Substitutions at a nanobody interface with the acyl carrier protein AsbD

The surface of AsbD covered by the starting nanobody centred on a largely hydrophobic helix, with polar side chains along its edges and an acidic loop beside it. All structures and binding effects described here were computed, and none was measured.

Target sequence: MRREALKNAVLKIMTEKMELKNVTHLEETMRLNQDLYIDSVMMLQLIVYIEMDVKLCVPEDEVDPKAFLTVGSLLDFMEELQPLQDVNVNN

Starting nanobody sequence: QVQLQESGGGSVQAGGSLTLSCAASGYTDGITIEGWFRQAPGKENEGVAAILVSRGLTTYADSVKGRFTISRDNAKDTVYLRMNSLKPEDTAIYYCASVVFTPPTGVQTTYWGQGTQVTVSS

Here is the predicted structure of the unmutated complex.
């Protein structure tokens, strides 16, 4: 999945699912907490939506806390993930 | 309905420790995030720590990292917040929250506890 598409998916999650109405665009240098006001619960909400909406497999046992520092570090983390199995492959 | 009951709040001197508990009941199927929020007078509600129940993945606010630890006893459906090295700025009402994502739609529902006061004097 291309990095720009991942960034757009994150923006959609933040605005449509997490109701961050003041967020109109994402720059990779933006800090999730200090600039976007993403708190500890919202970071885990992002993980859930990354699995549900972006269809990426988030590892069960190790997410580096540094993934949550900036938009850029979040996108770096997402680029390393494998796609979830698509259940409609065999009707 | 999910119900959340906080306990363990109180008053402590700066540098002291407290442990908050949140007993949950009424869970059904779903993906669950449990967390602690706090609200000091005149300030916005702040998410302090959270745990993704199915995975044990935890997150913390920068202001409490290294001082607070969230943990969960899955047999009791109880989440804990161990607060060490408390500072006067930690004074707030602390709320337990549970965010449940219900399959298949993924509809998110948030449940709140009643709040428990933590007061840290200098």
């Amino acid at each position: 999945m291309r990095r720009e598409a991942l960034k757009n998916a994150v923006l959609k999650i933040m605005t449509e699912k997490m109701e961050l109405k003041n967020v109109t665009h994402l720059e990779e240098t933006m800090r999730l907490n200090q600039d976007l006001y993403i708190d500890s619960v919202m970071m885990l909400q992002l993980i859930v939506y990354i699995e549900m909406d972006v269809k990426l497999c988030v590892p069960e046992d190790e997410v580096d806390p540094k993934a949550f520092l900036t938009v850029g570090s979040l996108l770096d983390f997402m680029e390393e993930l494998q796609p979830l199995q698509d259940v409609n492959v065999n009707n | 309905q999910v119900q959340l009951q906080e306990s363990g709040g109180g008053s402590v001197q700066a540098g002291g420790s407290l442990t908050l508990s949140c007993a949950a009941s009424g869970y059904t199927d779903g993906i669950t995030i449990e967390g602690w929020f706090r609200q000091a007078p005149g300030k916005e509600n702040e998410g302090v720590a959270a745990i993704l129940v199915s995975r044990g993945l935890t997150t913390y606010a920068d202001s409490v990292k290294g001082r607070f630890t969230i943990s969960r006893d899955n047999a009791k459906d109880t989440v804990y917040l161990r607060m060490n090295s408390l500072k006067p700025e930690d004074t707030a009402i602390y709320y337990c929250a549970s965010v449940v994502f219900t399959p298949p739609t993924g509809v998110q529902t948030t449940y709140w506890g009643q709040g428990t006061q933590v007061t840290v004097s200098s």

Residues were numbered sequentially along each chain, without an antibody scheme. Every substitution was made in the binder, and each trial was compared with the parent sequence, the best design up to that point.

The first trial put lysine in place of Ala50 and alanine in place of Leu57, both in CDR2. Ala50 had rested against target Ser40, Val41 and Leu44, and Leu57 against target Leu44, Ile47 and Val63. Predicted affinity worsened sharply. No reliable complex emerged, perhaps because lysine crowded a tight site or alanine left hydrophobic surface uncovered.

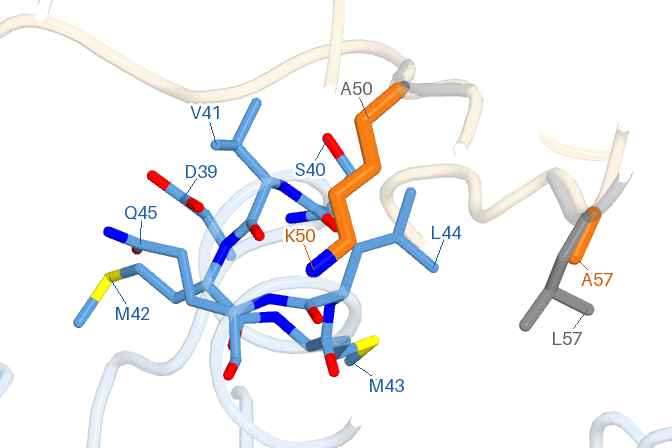
Lys50 and Ala57, overlaid on the parent pose near target Ser40, Val41 and Leu44, with old side chains gray, new ones orange and target residues blue. Each close-up shows one of several predicted models, with close polar atoms joined by dashes; the text goes by what most predictions agree on, which may be fewer bonds.

Next came tyrosine in place of Gly35 in CDR1 and leucine in place of Phe101 in CDR3. The glycine had grazed target Val41, while the phenylalanine lay against target Gln45, Val48 and Tyr49. There was reason to expect much weaker binding. The binder could not be placed with confidence; added bulk at 35 or loss of the aromatic ring could have been responsible.

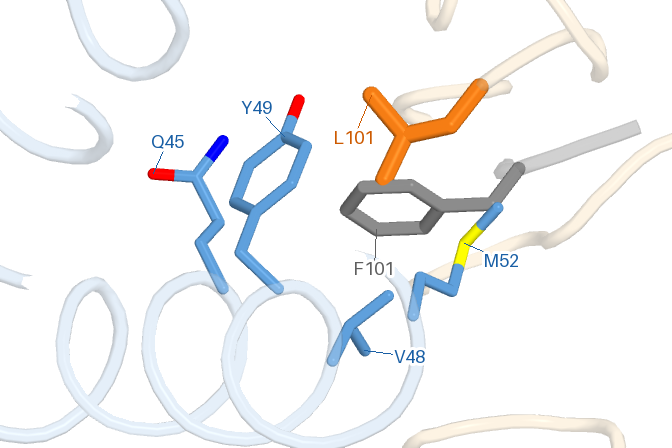
Leucine in place of Phe101, with target Gln45, Val48 and Tyr49.

Leucine in place of Gly35, near target Val41, was then paired with asparagine in place of Arg55. This CDR2 arginine had formed a salt bridge with target Glu51 and a hydrogen bond to the backbone of target Val58. The variant was predicted to bind far less tightly than the parent. Its pose was uncertain. Asparagine lacks arginine's reach and charge, though position 35 may again have lacked room.

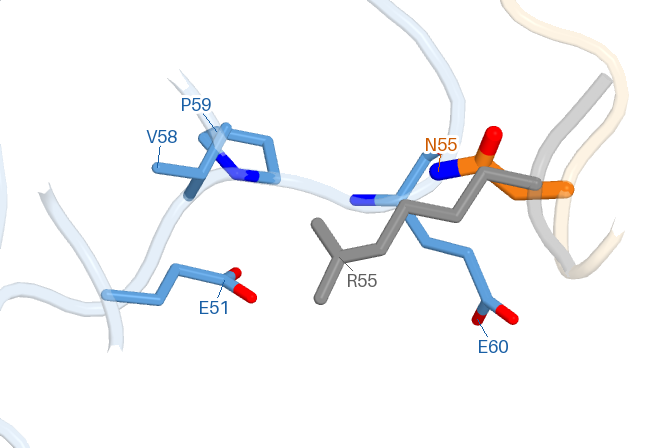
Asparagine in place of Arg55, overlaid on the parent pose near target Glu51 and Val58.

The fourth trial placed valine at Leu52, a CDR2 residue brushing target Leu44, Ile47 and Val48, and tyrosine at Phe101, beside target Gln45, Val48 and Tyr49. Together they greatly weakened predicted binding. No dependable pose explained why such conservative changes cost so much.

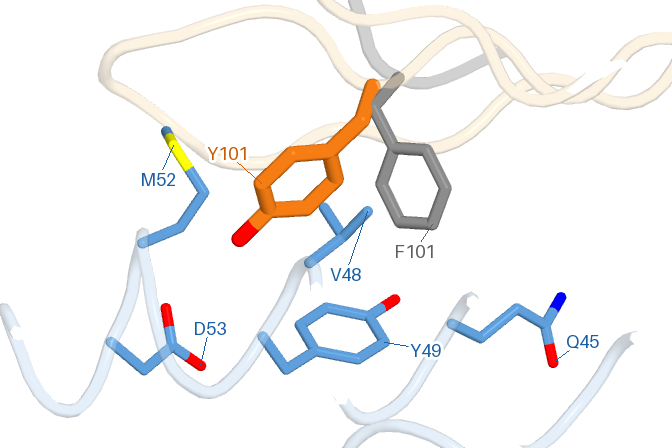
Tyrosine in place of Phe101, with target Gln45, Val48 and Tyr49.

Within CDR3, asparagine in place of Pro103 accompanied aspartate in place of Gln108. The proline had no lasting target contact, whereas the glutamine hydrogen-bonded to target Gln45 and Tyr49. The computed verdict on binding was favorable, and both entered the parent sequence. Asp108 kept those bonds, Asn103 remained off the interface, and binder Val99 settled against target Gln45. A shorter acceptor or a more flexible backbone may have seated the loop better.

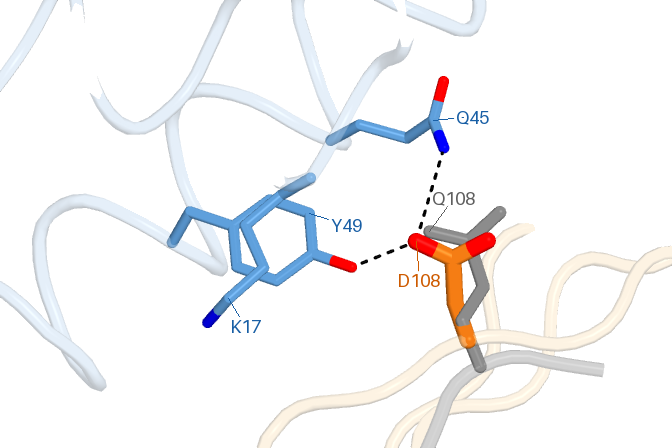
Aspartate in place of Gln108, with target Lys17, Gln45 and Tyr49.

The sixth trial used leucine in place of Val99, which touched target Gln45, and lysine in place of Val107, which skimmed target Tyr49. The binder's modelled hold was essentially unchanged, and the parent was retained. Leu99 additionally reached target Val41, Lys107 lay against target Lys17 and formed a salt bridge with target Glu19, and binder Thr105 made a backbone hydrogen bond to Lys17. Exposed salt bridges often barely repay the cost of displacing water, which may explain the lack of gain.

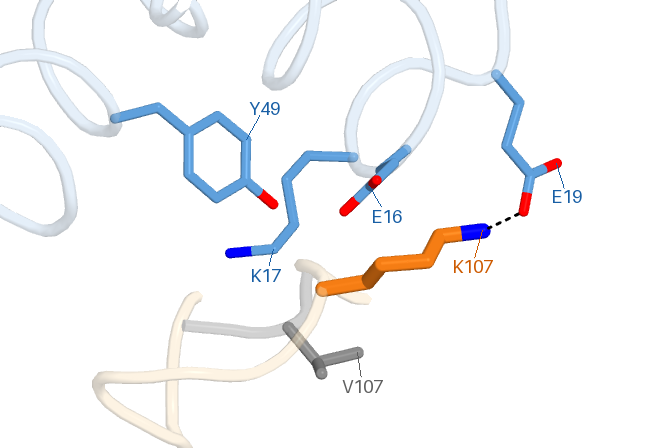
Lysine in place of Val107, with target Lys17, Glu19 and Tyr49.

Glutamine in place of Val99, against target Gln45, was next combined with alanine in place of Gly106, which lightly touched target Lys17, Tyr49 and Met52. Predicted affinity fell steeply. Gln99 hydrogen-bonded to Gln45, but binder Asp108 lost its bond there, Ala106 made no stable contact, and binder Ala49 lost its backbone bond to target Ser40. The new amide may have competed with Asp108.

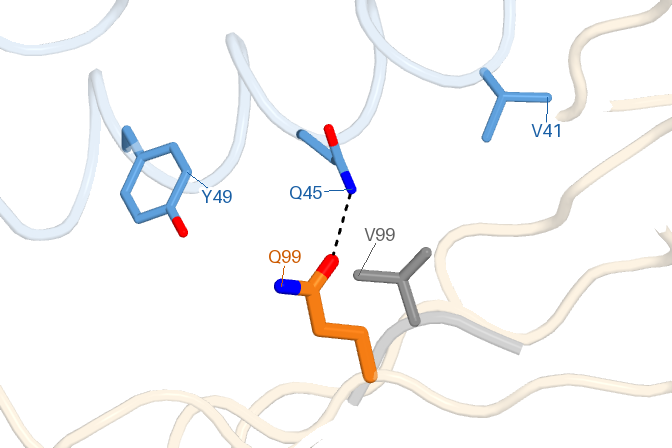
Glutamine in place of Val99, with target Val41, Gln45 and Tyr49.

Tryptophan was then placed at both Val99, which contacted target Gln45, and Asp108, bonded to target Gln45 and Tyr49. Binding was expected to be weaker. Trp99 lay on target Val41, and Trp108 covered target Gln45 and Val48 while bonding to Tyr49. Binder Phe101 lost Gln45 and binder Ala49 lost target Ser40, suggesting that the large rings displaced existing contacts.

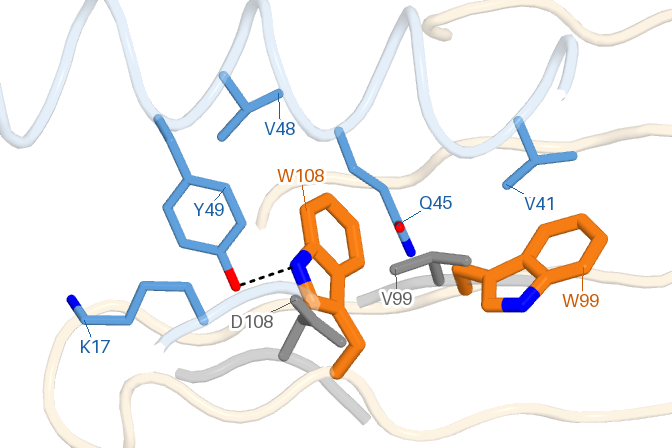
Tryptophan in place of Val99 and Asp108, with target Val41, Gln45, Val48 and Tyr49.

The ninth trial introduced isoleucine in place of Thr32, a CDR1 residue without steady target contact, and glycine in place of Val107, at the edge of target Tyr49. The variant was predicted to bind more tightly and became the parent sequence. The contacts were unchanged and offered no explanation, although an effect on loop shape was possible.

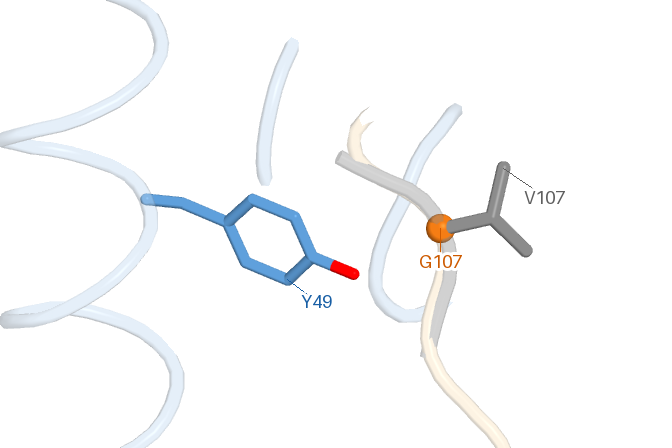
Glycine in place of Val107, with target Tyr49.

Phenylalanine in place of Leu57, then resting on target Leu44 and Val63, came with arginine in place of Thr110, a CDR3 residue clear of the target. The pair strengthened predicted binding, and both were carried forward. Phe57 spread across target Ile47, Val58, Glu60, Glu62 and Val63, while Arg110 hydrogen-bonded to target Gln45. Binder Phe37 gained target Asp39, although binder Gly47 and Ala50 lost target Ser40 and Leu44, respectively. The broader ring, arginine's reach, or both may have helped.

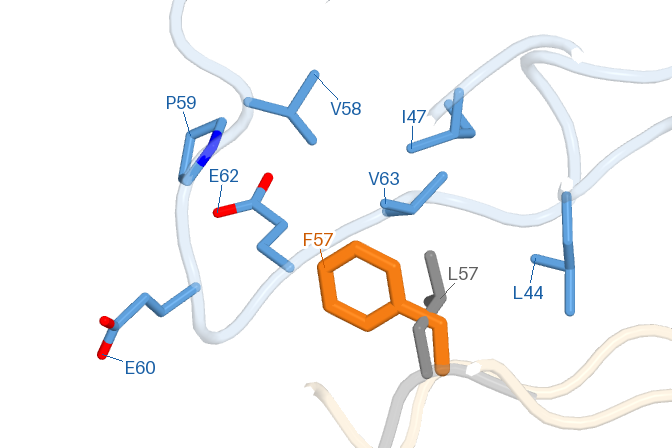
Phenylalanine in place of Leu57, with target Ile47, Val58, Glu60, Glu62 and Val63.

Methionine then replaced Leu52, now against target Val48, and isoleucine replaced Arg55, which engaged target Glu51, Val58 and Glu60. The computed verdict was strongly unfavorable. No trustworthy pose was found, plausibly because isoleucine could supply neither the salt bridge nor the hydrogen bond.

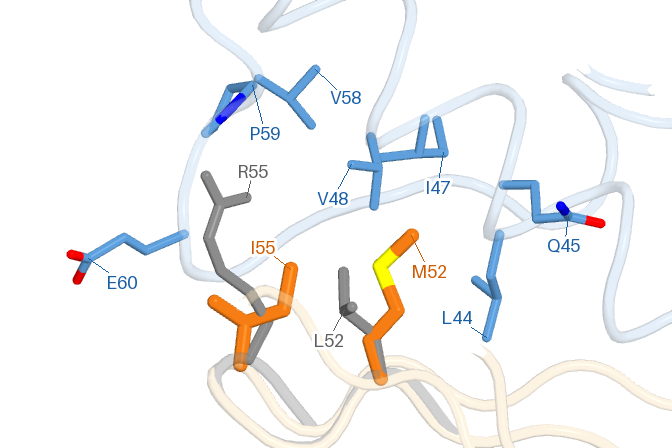
Met52 and Ile55, overlaid on the parent pose near target Val48, Val58 and Glu60.

The twelfth trial put arginine in place of Leu52, on target Val48, and glutamate in place of Asp108, bonded to target Gln45 and Tyr49. The modelled hold was much weaker. Yet Arg52 kept Val48, formed a salt bridge with target Glu51 and bonded to the backbone of target Asn90, while Glu108 preserved aspartate's bonds. Neighbouring contacts shifted, with binder Phe57 losing target Val58. Charge may have been costly beside this hydrophobic surface, but the contacts did not clearly explain the loss.

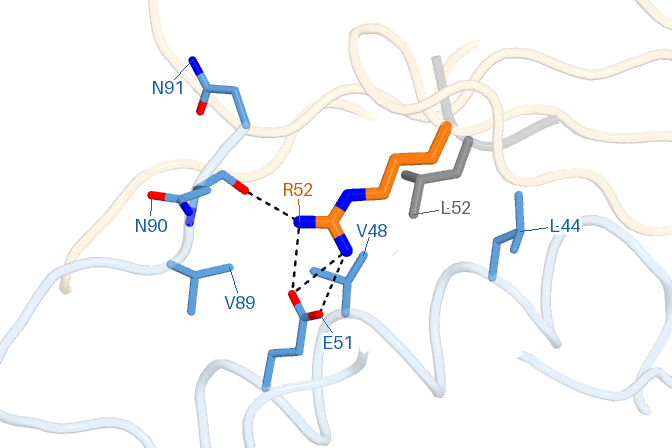
Arginine in place of Leu52, with target Val48, Glu51 and Asn90.

Methionine in place of Ile33, a CDR1 residue against target Leu44 and Gln45, was tested with asparagine in place of Arg110, bonded to Gln45. Predicted affinity dropped greatly. The binder's position was unresolved; methionine may have fitted less snugly, or asparagine fallen short of Gln45.

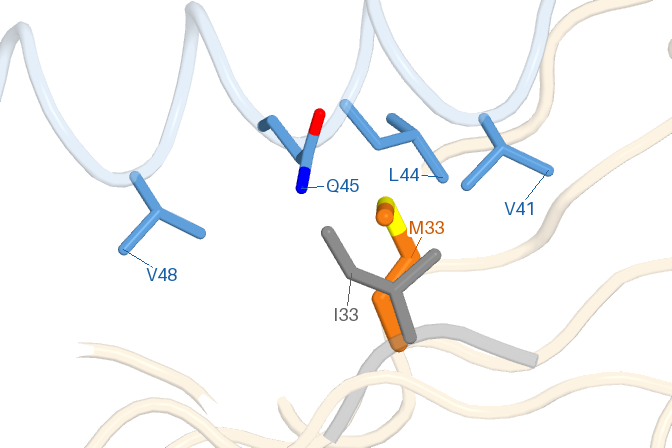
Methionine in place of Ile33, with target Leu44 and Gln45.

Next, glutamine replaced Phe57, which spanned target Ile47 and the acidic loop, and threonine replaced Val99, against target Gln45. Far weaker binding was expected. Gln57 contacted only target Leu44 and Val63, Thr99 scarcely reached Gln45, and binder Ala49 and Ala50 lost target Ser40. Both substitutions made a nonpolar side chain polar, probably at the expense of packing.

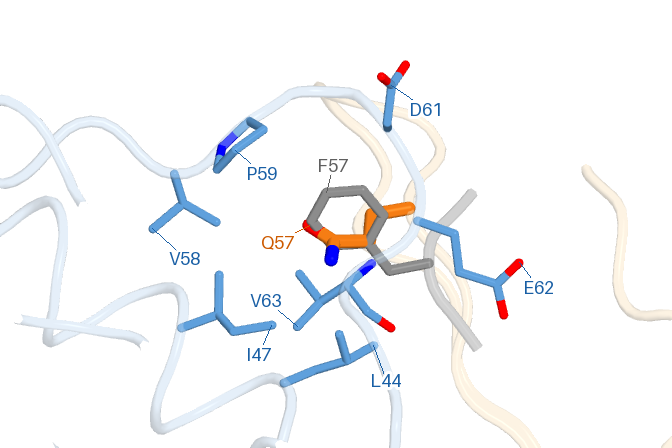
Glutamine in place of Phe57, with target Leu44, Ile47, Val58 and Val63.

Leucine in place of Ile31, a CDR1 contact with target Val48, accompanied serine in place of Gly106, near target Lys17 and Met52. The variant was predicted to bind less tightly than the parent. Leu31 retained Val48, and Ser106 added hydrogen bonds to target Lys17 and Asp53. The contacts left the decline unexplained, though the loop may have needed glycine's flexibility.

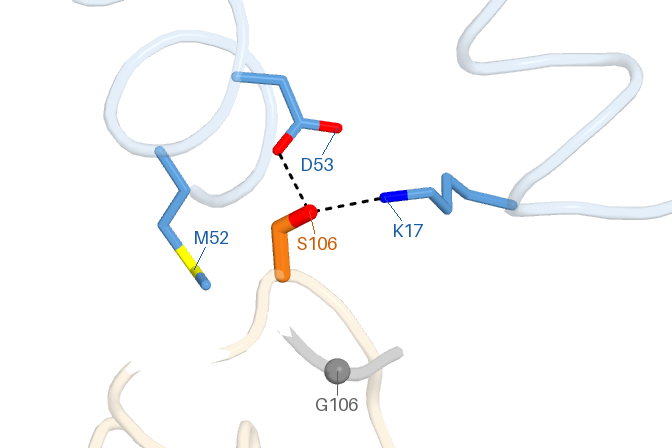
Serine in place of Gly106, with target Lys17, Met52 and Asp53.

Isoleucine in place of Arg55, the partner of target Glu51, Val58 and Glu60, was also paired with tryptophan in place of Pro104, which lay off the interface. The pair greatly weakened predicted binding. Ile55 kept only Glu60, Trp104 found no stable partner, and binder Phe57 slid from Val58 and Glu60 toward target Leu44 and Pro65. Arginine had probably anchored CDR2, although it was never substituted alone.

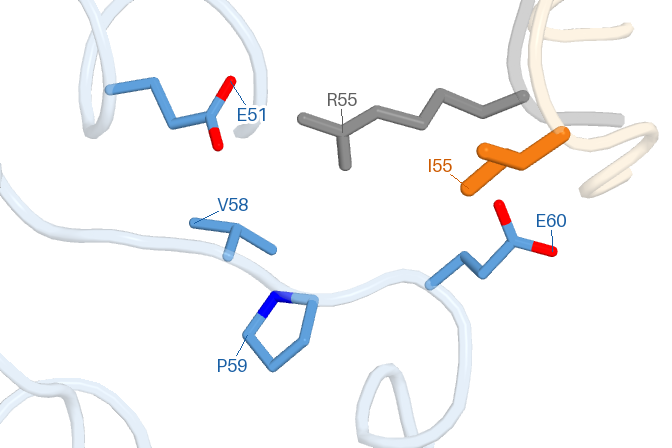
Isoleucine in place of Arg55, with target Glu51, Val58 and Glu60.

The best design came from the tenth trial and carried Ile32, Phe57, Asn103, Gly107, Asp108 and Arg110. It was predicted to bind far better than the starting nanobody, through a confidently modelled interface.

Final nanobody sequence: QVQLQESGGGSVQAGGSLTLSCAASGYTDGIIIEGWFRQAPGKENEGVAAILVSRGFTTYADSVKGRFTISRDNAKDTVYLRMNSLKPEDTAIYYCASVVFTNPTGGDTRYWGQGTQVTVSS

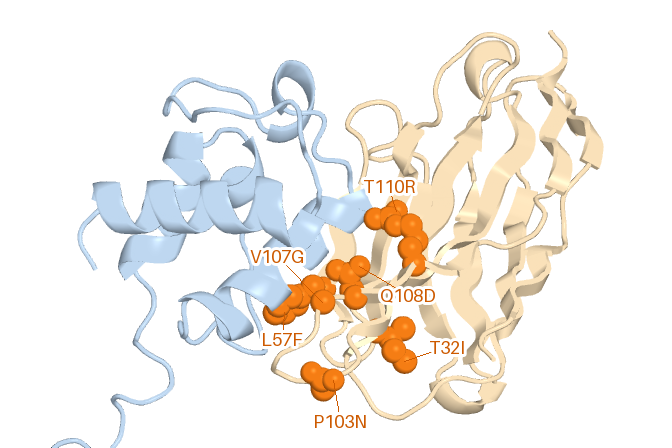
The final complex, with the target pale blue, the binder pale orange and side chains differing from the start as orange spheres.

Because substitutions came in pairs, individual preferences remained inferences. The predictions favored nonpolar cover for the target helix around Val41, Leu44 and Val48, supplied by binder Ile31, Ile33, Phe37, Ala50, Leu52 and Phe101, with Ala49 and Thr59 hydrogen-bonding at target Ser40. Toward target Glu51 and the acidic loop, they favored a long positive side chain at binder position 55 and an aromatic ring at 57. Target Gln45 and Tyr49 were best met by a short acceptor at 108, with Gln45 also served by arginine at 110 and a modest aliphatic residue at 99. The predictions argued against bulk at binder positions 35 and 50, polar residues at 57 and 99, replacing Arg55 or Gly106, and counting on extra peripheral bonds to strengthen binding.